Designing a minibinder against a Knr4/Smi1-like protein

The target is a Knr4/Smi1-like domain-containing protein from Bacteroidota: MFSKSSNLLTQADIKSLEEIVGYSLPTDFINQYLHFNGGVADKTYFYVEDDDGYVEVSFFIPIKYPSTDLGNIDIATSYSHLVSKGIPNKYLPFAVDWGGNLFSIDLETNKIVLLLMDLGDFTEESIKYLTKGFLNFMKALEEEGDDEEDL

The starting design is a 93-residue minibinder: MSKEEMKEILKEIKEKLKEGKFKLRDLDILRIILKAAYKQGKLTKEEFEEINEKLFDSLPKFFRVLMGAPPDEKDEEALLKTIEELEEKVEKN

A model of the two together, with the target as the first chain:
């Protein structure tokens, strides 16, 4: 299901990330990352009903163990960068779209959002709601989008 | 998208890359052009897959720059070469 995943995590590694962000992480997110620490999924298209179109996941950012295949970056580093730019600390980035926007968990509400990184100052318009719950997000991923013609 | 539109956009993205104005959304635009060129018969399936893989391999390298890392000249040179490959395929017709 995933390729190019980074090194396997322990429960202690999850606790370390929780300490960094100051929130407990959702169980479904933890379970996924304990099996596949980031990487490239085989299903990558998320349908956004409000846009009547798709956003596409490029890769999932690993925890603790950056790798060259995944940009030599991890979730904690990405999180710290977003906070340094004034993005609220409740957003945990976990995946990247093809435009550099960040699929993130709102750790206060368990909502999955896309953070639009190219709009200048971060505002409420920078936040696109996708679904509630990491498992629901993963289950909604499709192999191809409607706007993509057969290749 | 017409051949002329594709060529113009590719030229603009190359200029952005050389001037340090490249944005990750430009990579998505490159992928859109690649798909259009393939649909128009400008590439074989194998050529499409090779260029698509190079674009995908570039994405994490420029994401790290978005997250504050310095640009790597090797990554920029590799992407420029990939754009030039796509330009050649667009010119084919």
């Amino acid at each position: 299901m995933f390729s190019k995943s980074s090194n396997l995590l322990t429960q202690a590694d999850i606790k370390s990330l929780e300490e960094i962000v100051g929130y407990s992480l959702p169980t479904d997110f933890i379970n996924q990352y304990l099996h596949f620490n980031g990487g490239v999924a085989d299903k990558t298209y998320f349908y956004v009903e409000d846009d009547d179109g798709y956003v596409e996941v490029s890769f999932f950012i690993p925890i603790k163990y950056p790798s060259t295949d995944l940009g030599n970056i991890d979730i904690a580093t990405s999180y710290s960068h977003l906070v340094s730019k004034g993005i609220p600390n409740k957003y945990l980035p976990f995946a990247v779209d093809w435009g550099g926007n960040l699929f993130s968990i709102d750790l206060e509400t368990n909502k999955i959002v896309l953070l639009l990184m190219d709009l200048g100052d971060f505002t409420e318009e920078s936040i696109k709601y996708l679904t509630k719950g990491f498992l629901n997000f993963m289950k909604a991923l499709e192999e191809e989008g409607d706007d993509e013609e057969d290749l | 998208m017409s051949k002329e539109e594709m060529k113009e956009i590719l030229k603009e993205i190359k200029e952005k890359l050389k001037e340090g104005k490249f944005k990750l959304r430009d990579l998505d635009i490159l992928r859109i052009i690649l798909k259009a060129a393939y649909k128009q018969g400008k590439l074989t399936k194998e050529e499409f897959e090779e260029i698509n893989e190079k674009l995908f391999d570039s994405l994490p390298k420029f994401f790290r720059v978005l997250m504050g890392a310095p640009p790597d000249e090797k990554d920029e040179e590799a992407l420029l070469k990939t754009i030039e490959e796509l330009e050649e395929k667009v010119e084919k017709n």

The site on the target spans strand residues, including Glu56, Ser58, Phe59, Val96 and Leu102, loops carrying Trp98 and Asp69 to Ile73, and a helix bearing Ser78 and His81. The binder's helix 2 lies against the target's Trp98 loop and acidic tail, while its helix 3 crosses the strands toward target His81. All structures here are generated by a model, and the effects on binding are predicted from those interfaces rather than measured.

1. Q: The starting design is the first running best. What does F56L, in helix 3, do to it? A: Predicted affinity decreases sharply. Binder Phe56 rests against target Val40, Ser58 and Trp98, and with leucine there the binder cannot be placed reliably. Leucine is still hydrophobic, so this surface probably needs the breadth of an aromatic ring. Phe56 stays.

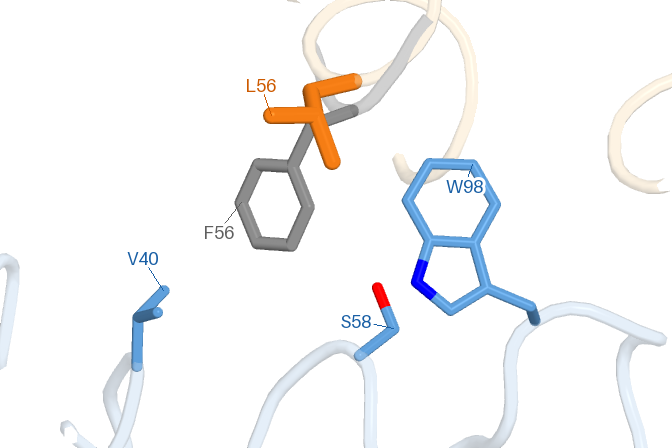
F56L, with the old side chain in gray, the new one in orange, and target Val40, Ser58 and Trp98 in blue. These views use one predicted model apiece and draw its polar contacts as dashes; a bond that most other predictions lack is treated as absent in the text.

2. Q: How does R64K, further along helix 3, fare? A: It decreases predicted affinity and is dropped. Binder Arg64 lies against target Gly71, which lysine only grazes, and binder Met67 loses contact with target Leu102. The charge is preserved, suggesting that arginine's reach or flat guanidinium group matters beside this loop.

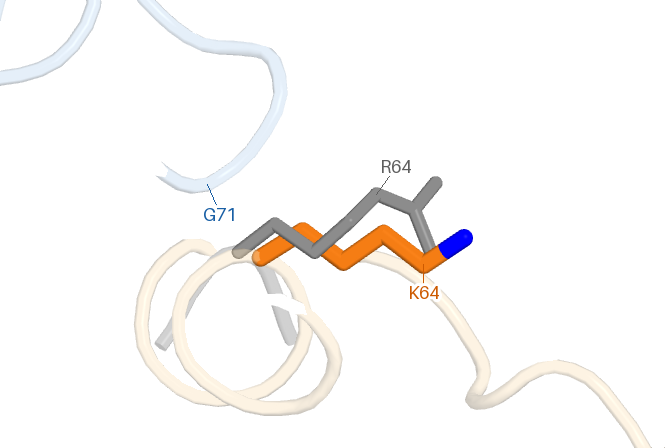
R64K beside target Gly71.

3. Q: What follows from M67L in helix 3? A: A large decrease in predicted affinity, so methionine is kept. Leucine retains the contacts with target Ile73, Ser78 and His81, including the backbone hydrogen bond to His81, but misses target Leu102. Binder Leu66 loses its own backbone bond to His81, while binder Lys35 gains a hydrogen bond to target Tyr45. A branched side chain may seat this part of the helix less well than flexible methionine.

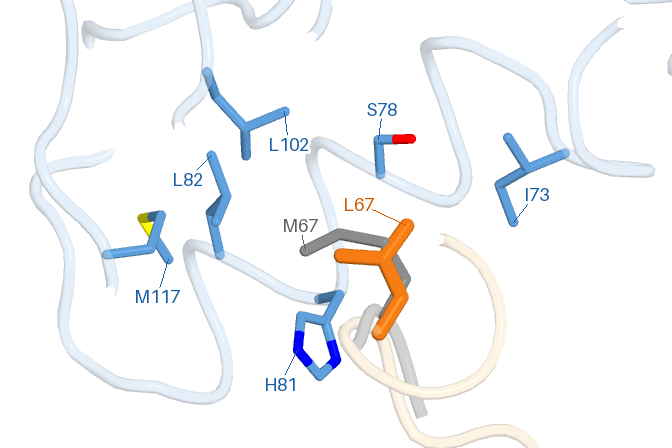
M67L among target Ile73, Ser78, His81 and Leu102.

4. Q: What is the effect of L59W in helix 3? A: Predicted affinity decreases greatly, and the mutant is set aside. Binder Leu59 nestles among target Ser58, Phe59 and Trp98, whereas the tryptophan mutant yields no trustworthy arrangement of the complex. The indole is probably too bulky for that space.

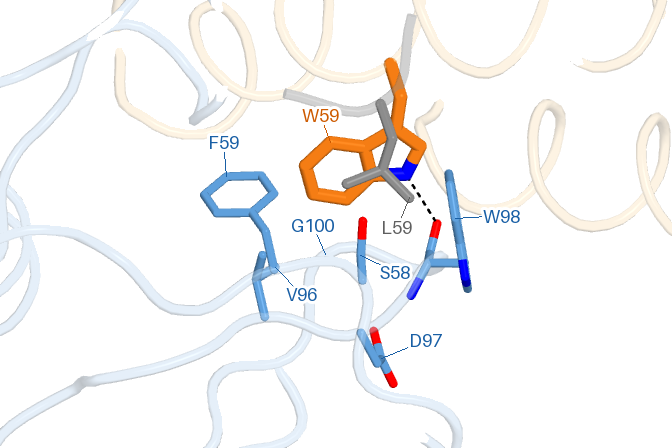
L59W with target Ser58, Phe59, Val96 and Trp98.

5. Q: How does the design respond to L27F in helix 2? A: Predicted affinity increases, and this mutant becomes the running best. Both side chains touch target Trp98, but an aromatic ring plausibly offers its indole a broader, better-matched surface. The gain comes even though binder Leu66 parts from target Gly100 and binder Met67 from target Leu102.

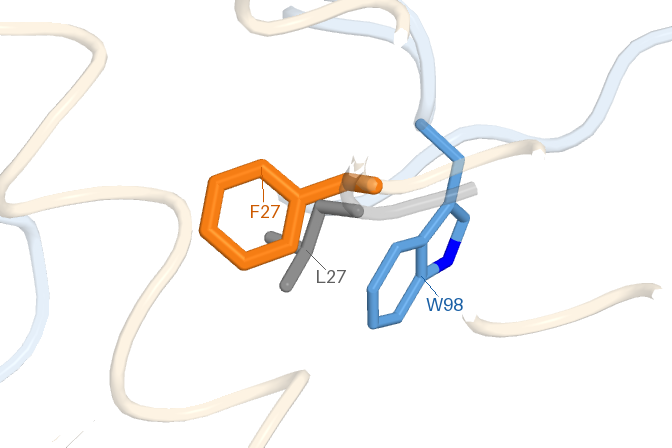
L27F next to target Trp98.

6. Q: What happens when L24Y and K35L are made together in helix 2? A: Predicted affinity decreases steeply, and neither is kept. In the running best, binder Leu24 touches target Gly100, and binder Lys35 forms a salt bridge with target Glu148 while leaning on target Leu151. The mutant's position on the target is uncertain. Tyrosine may crowd the loop, or leucine may forfeit a useful charge; the pair does not separate these causes.

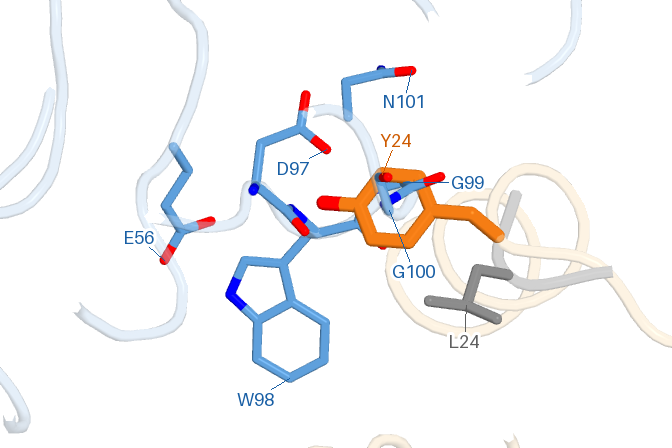
L24Y, with the mutant overlaid on the earlier design's pose, near target Trp98, Gly99 and Gly100.

7. Q: What does R31H, in helix 2, do? A: It decreases predicted affinity, leaving the running best in place. Histidine keeps the contact with target Trp98, but arginine's salt bridge to target Glu56 becomes a hydrogen bond. Binder Met67 also loses target Leu82. Giving up a charge pair for a shorter, mostly neutral side chain may be the cost in this setting.

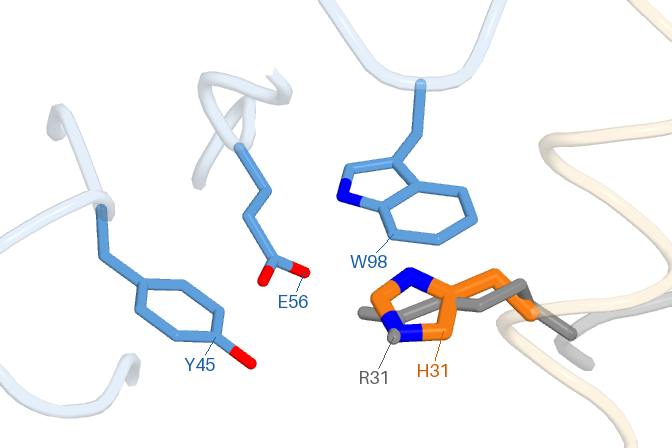
R31H with target Tyr45, Glu56 and Trp98.

8. Q: How does R64M, in helix 3, compare with the running best? A: Its predicted affinity decreases sharply, so arginine stays. Arginine touches target Gly71 and Ile73, and methionine keeps only Ile73. Binder Pro60 picks up Gly71, but binder Lys39 loses target Leu151, binder Phe56 loses target Ser58, and the salt bridge from binder Asp57 to target Lys4 breaks. A long nonpolar chain apparently cannot hold the binder as arginine does.

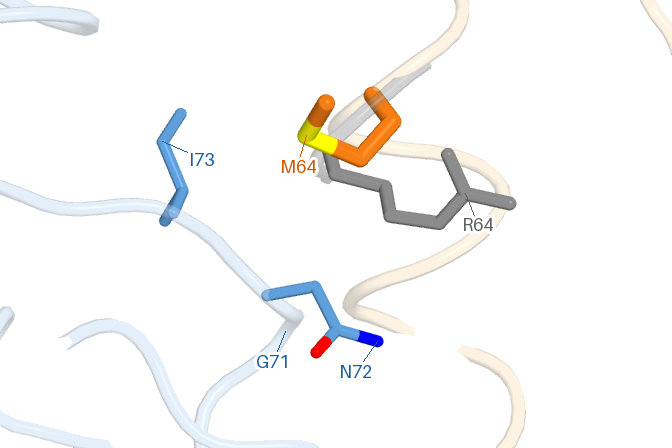
R64M beside target Gly71, Asn72 and Ile73.

9. Q: What comes of L24V in helix 2? A: Predicted affinity is essentially unchanged, and leucine is retained. Valine keeps target Gly100 and adds Gly99. Binder Leu66 regains Gly100, and binder Met67 trades target Leu82 for Leu102. The position seems to tolerate a smaller aliphatic residue, and added contacts need not bring a benefit.

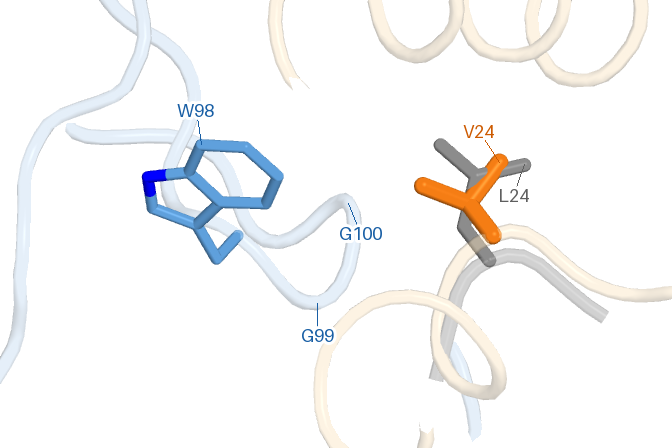
L24V near target Trp98, Gly99 and Gly100.

10. Q: What is the result of P60A in helix 3? A: An increase in predicted affinity, so the running best now carries L27F and P60A. Alanine keeps target Phe59 but gives up target Leu70. Binder Phe56 gains Phe59 as binder Leu59 loses it, and binder Arg64 meets target Asn72. A salt bridge forms between binder Lys35 and target Glu144, while that between binder Asp57 and target Lys4 disappears. Proline lacks the amide hydrogen that helices use for bonding, so alanine may let helix 3 settle more favorably.

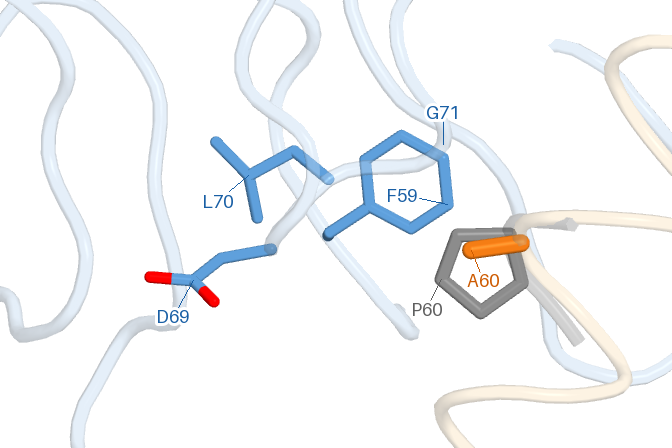
P60A with target Phe59, Asp69, Leu70 and Gly71.

11. Q: What does R64V, in helix 3, do in this background? A: Predicted affinity decreases greatly, and valine is rejected. Arginine lies against target Asn72, while valine makes no lasting contact. Binder Phe63 gains target Gly71, but binder Asp28, Ala60 and Met67 lose target Trp98, Phe59 and Leu82, respectively. Together with the lysine and methionine mutants, this suggests that the loop favors both arginine's length and its polar head.

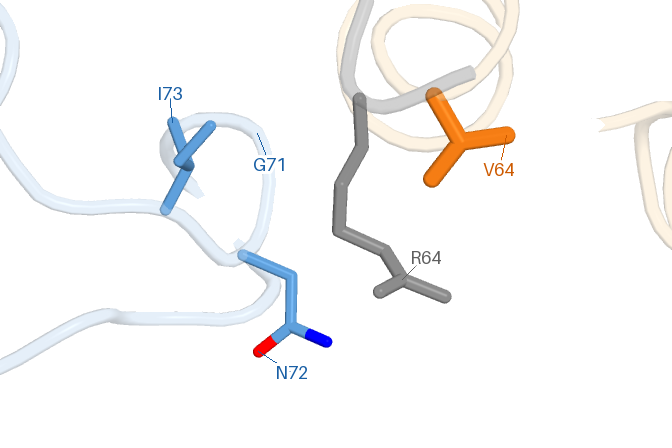
R64V beside target Gly71, Asn72 and Ile73.

12. Q: How does K39H, in helix 2, fare? A: Predicted affinity holds about level, and lysine stays. Either side chain rests against Leu151 at the target's C terminus. A full positive charge seems unnecessary for this contact, despite the acidic residues nearby.

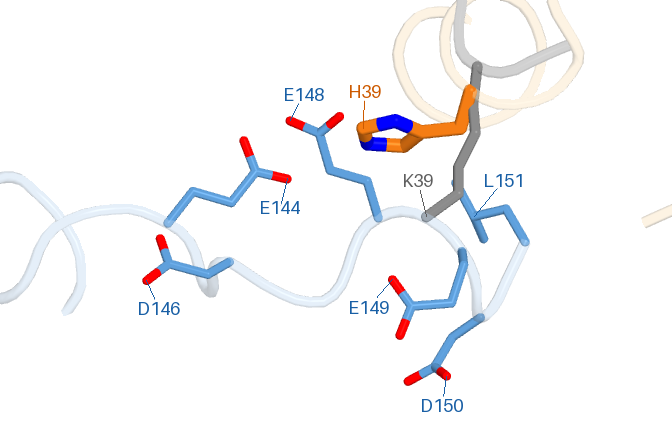
K39H with target Glu144, Glu148, Glu149 and Leu151.

13. Q: What do E53I and A60S, both in helix 3, do together? A: They decrease predicted affinity and are discarded. Binder Glu53 forms a salt bridge with target Lys4, whereas isoleucine finds no consistent partner. Binder Ala60 sits against target Phe59, but serine only brushes that ring and target Asp69 and Gly71. The salt bridge from binder Arg25 to target Asp118 also goes. Lost charge pairing, a hydroxyl beside a nonpolar ring, or both could be responsible.

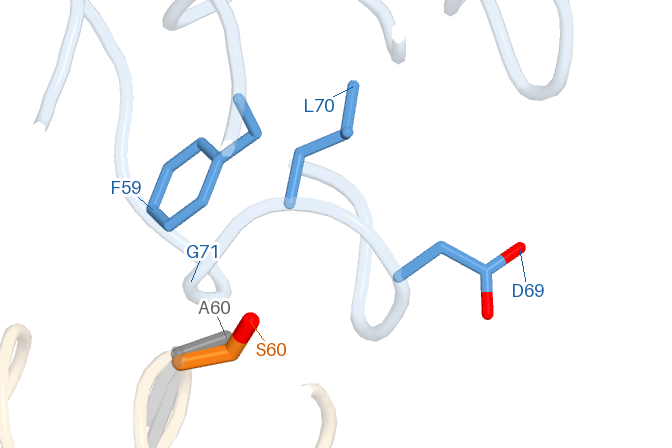
A60S near target Phe59, Asp69, Leu70 and Gly71.

14. Q: What is the effect of A36K in helix 2? A: There is no appreciable change in predicted affinity, so alanine remains. Binder Ala36 only skims target Leu151, and lysine has no persistent contact with the target. Binder Lys39 gains a salt bridge to target Asp147 without evident benefit. Binder position 36 appears peripheral.

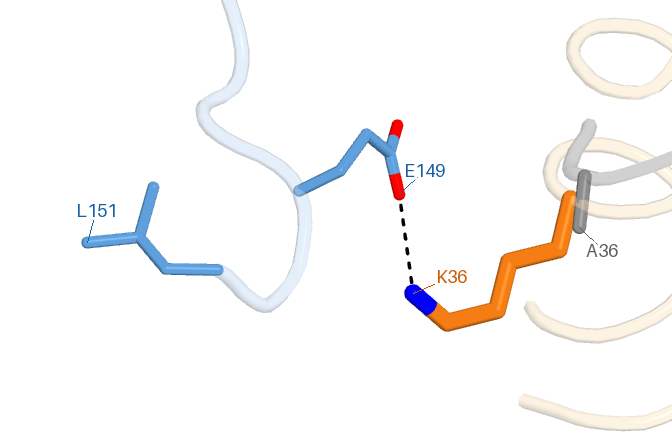
A36K with target Glu149 and Leu151.

15. Q: How does the design respond to M67F in helix 3? A: Predicted affinity decreases, and methionine is kept. The ring still touches target Ile73, Ser78 and His81, but loses target Leu82, Leu102 and the backbone hydrogen bond to His81. Among other shifts, binder Leu66 takes up Leu102 and binder Phe63 exchanges target Ile61 for Gly71. As with leucine, hydrophobicity alone seems insufficient in a pocket suited to a slender, flexible chain.

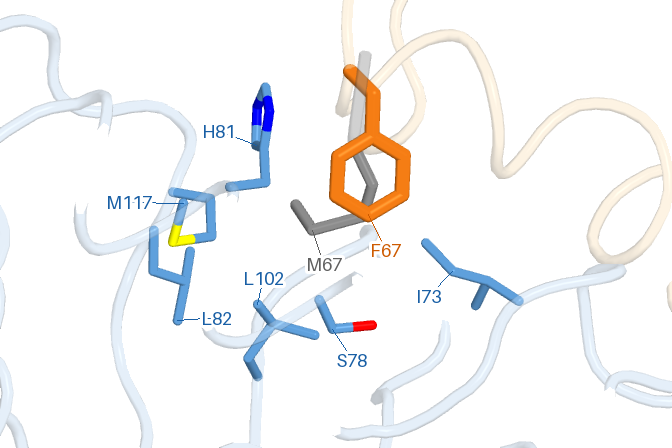
M67F among target Ile73, Ser78, His81, Leu82 and Leu102.

16. Q: What follows from L59K in helix 3? A: A large decrease in predicted affinity, so leucine stays. Lysine preserves the contact with target Trp98 and adds a hydrogen bond to the backbone of target Asp97. However, binder Phe56, Ala60 and Met67 lose target Ser58, Phe59 and Leu82, respectively. The new bond probably cannot repay the cost of putting a charge in a snug, largely nonpolar space.

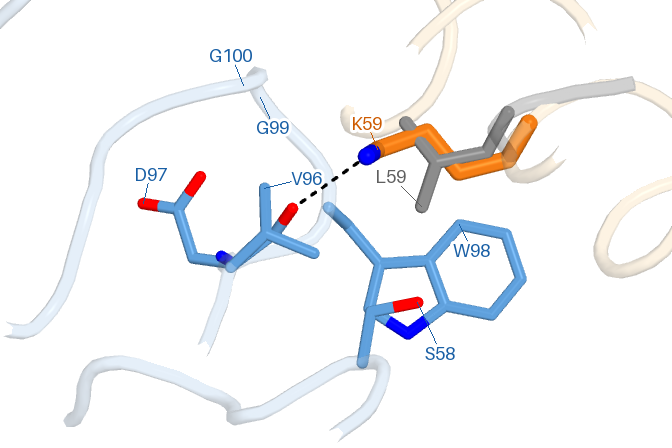
L59K with target Ser58, Val96, Asp97 and Trp98.

17. Q: What happens when A36K in helix 2 is combined with A60P in helix 3? A: Predicted affinity decreases sharply, and both alanines remain. Binder Lys36 hydrogen-bonds to the backbone of target Glu149. Proline recovers target Leu70, binder Leu59 replaces binder Phe56 against target Phe59, and the salt bridge changes seen with P60A reverse. Since A36K alone is neutral and P60A alone is favorable, proline is the likelier cause, though the substitutions may interact.

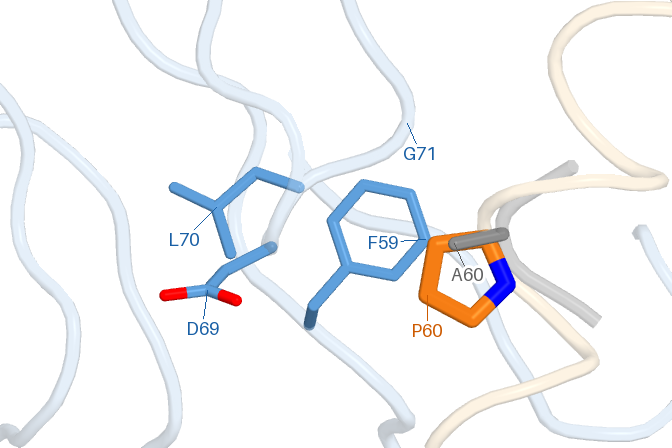
A60P beside target Phe59, Asp69, Leu70 and Gly71.

18. Q: What comes of pairing R31H in helix 2 with L66E in helix 3? A: Predicted affinity increases, and both enter the running best. Binder His31 again replaces the salt bridge to target Glu56 with a hydrogen bond and stays against target Trp98. Binder Glu66 keeps leucine's backbone hydrogen bond to target His81. Binder Asp28 no longer packs against Trp98, and binder Lys35 loses its salt bridge to target Glu144, so the contacts do not explain the gain. R31H alone is unfavorable in an earlier background, which hints at a role for L66E, but no mutant isolates it.

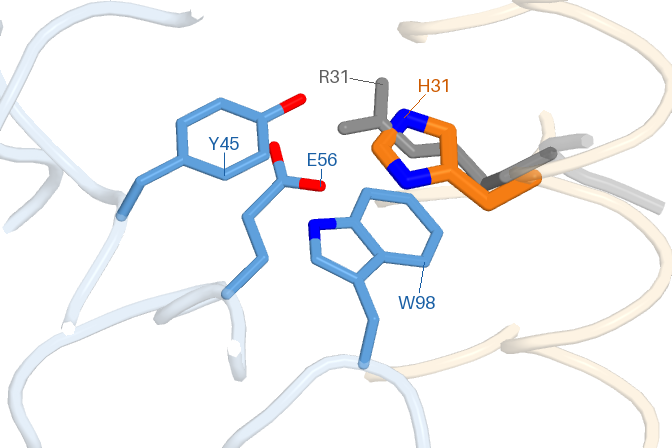
R31H near target Tyr45, Glu56 and Trp98.

The overall best design carries L27F, R31H, P60A and L66E. Its interface is modelled with confidence, and its predicted affinity is far above that of the start. Its sequence is: MSKEEMKEILKEIKEKLKEGKFKLRDFDILHIILKAAYKQGKLTKEEFEEINEKLFDSLAKFFRVEMGAPPDEKDEEALLKTIEELEEKVEKN

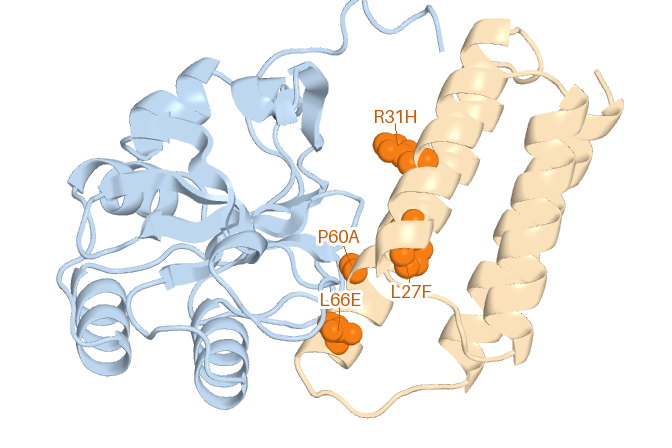
The final complex, with the target in pale blue, the binder in pale orange, and side chains that differ from the start as orange spheres.

Against this target, the predictions favor a closely fitted hydrophobic face on binder helix 3. It needs aromatic Phe56 and medium-sized, nonpolar Leu59 by target Trp98, small, helix-friendly Ala60 against target Phe59, and flexible Met67 among target Ile73, Ser78 and His81. Binder Phe63, never substituted, covers target Phe59, Ile61, Ile73, Val96 and Leu102. Arginine is preferred at binder position 64, where it finally hydrogen-bonds to the backbone of target Asn72.

On binder helix 2, the predictions favor phenylalanine at 27, while histidine at 31 is supported only alongside Glu66 and Ala60 in helix 3. Binder positions 24, 36 and 39 tolerate the single substitutions tried. The changes to avoid in the binder are leucine at 56, bulk or positive charge at 59, proline at 60, replacement of Arg64, and branched or aromatic side chains at 67, along with the pairings L24Y with K35L and E53I with A60S.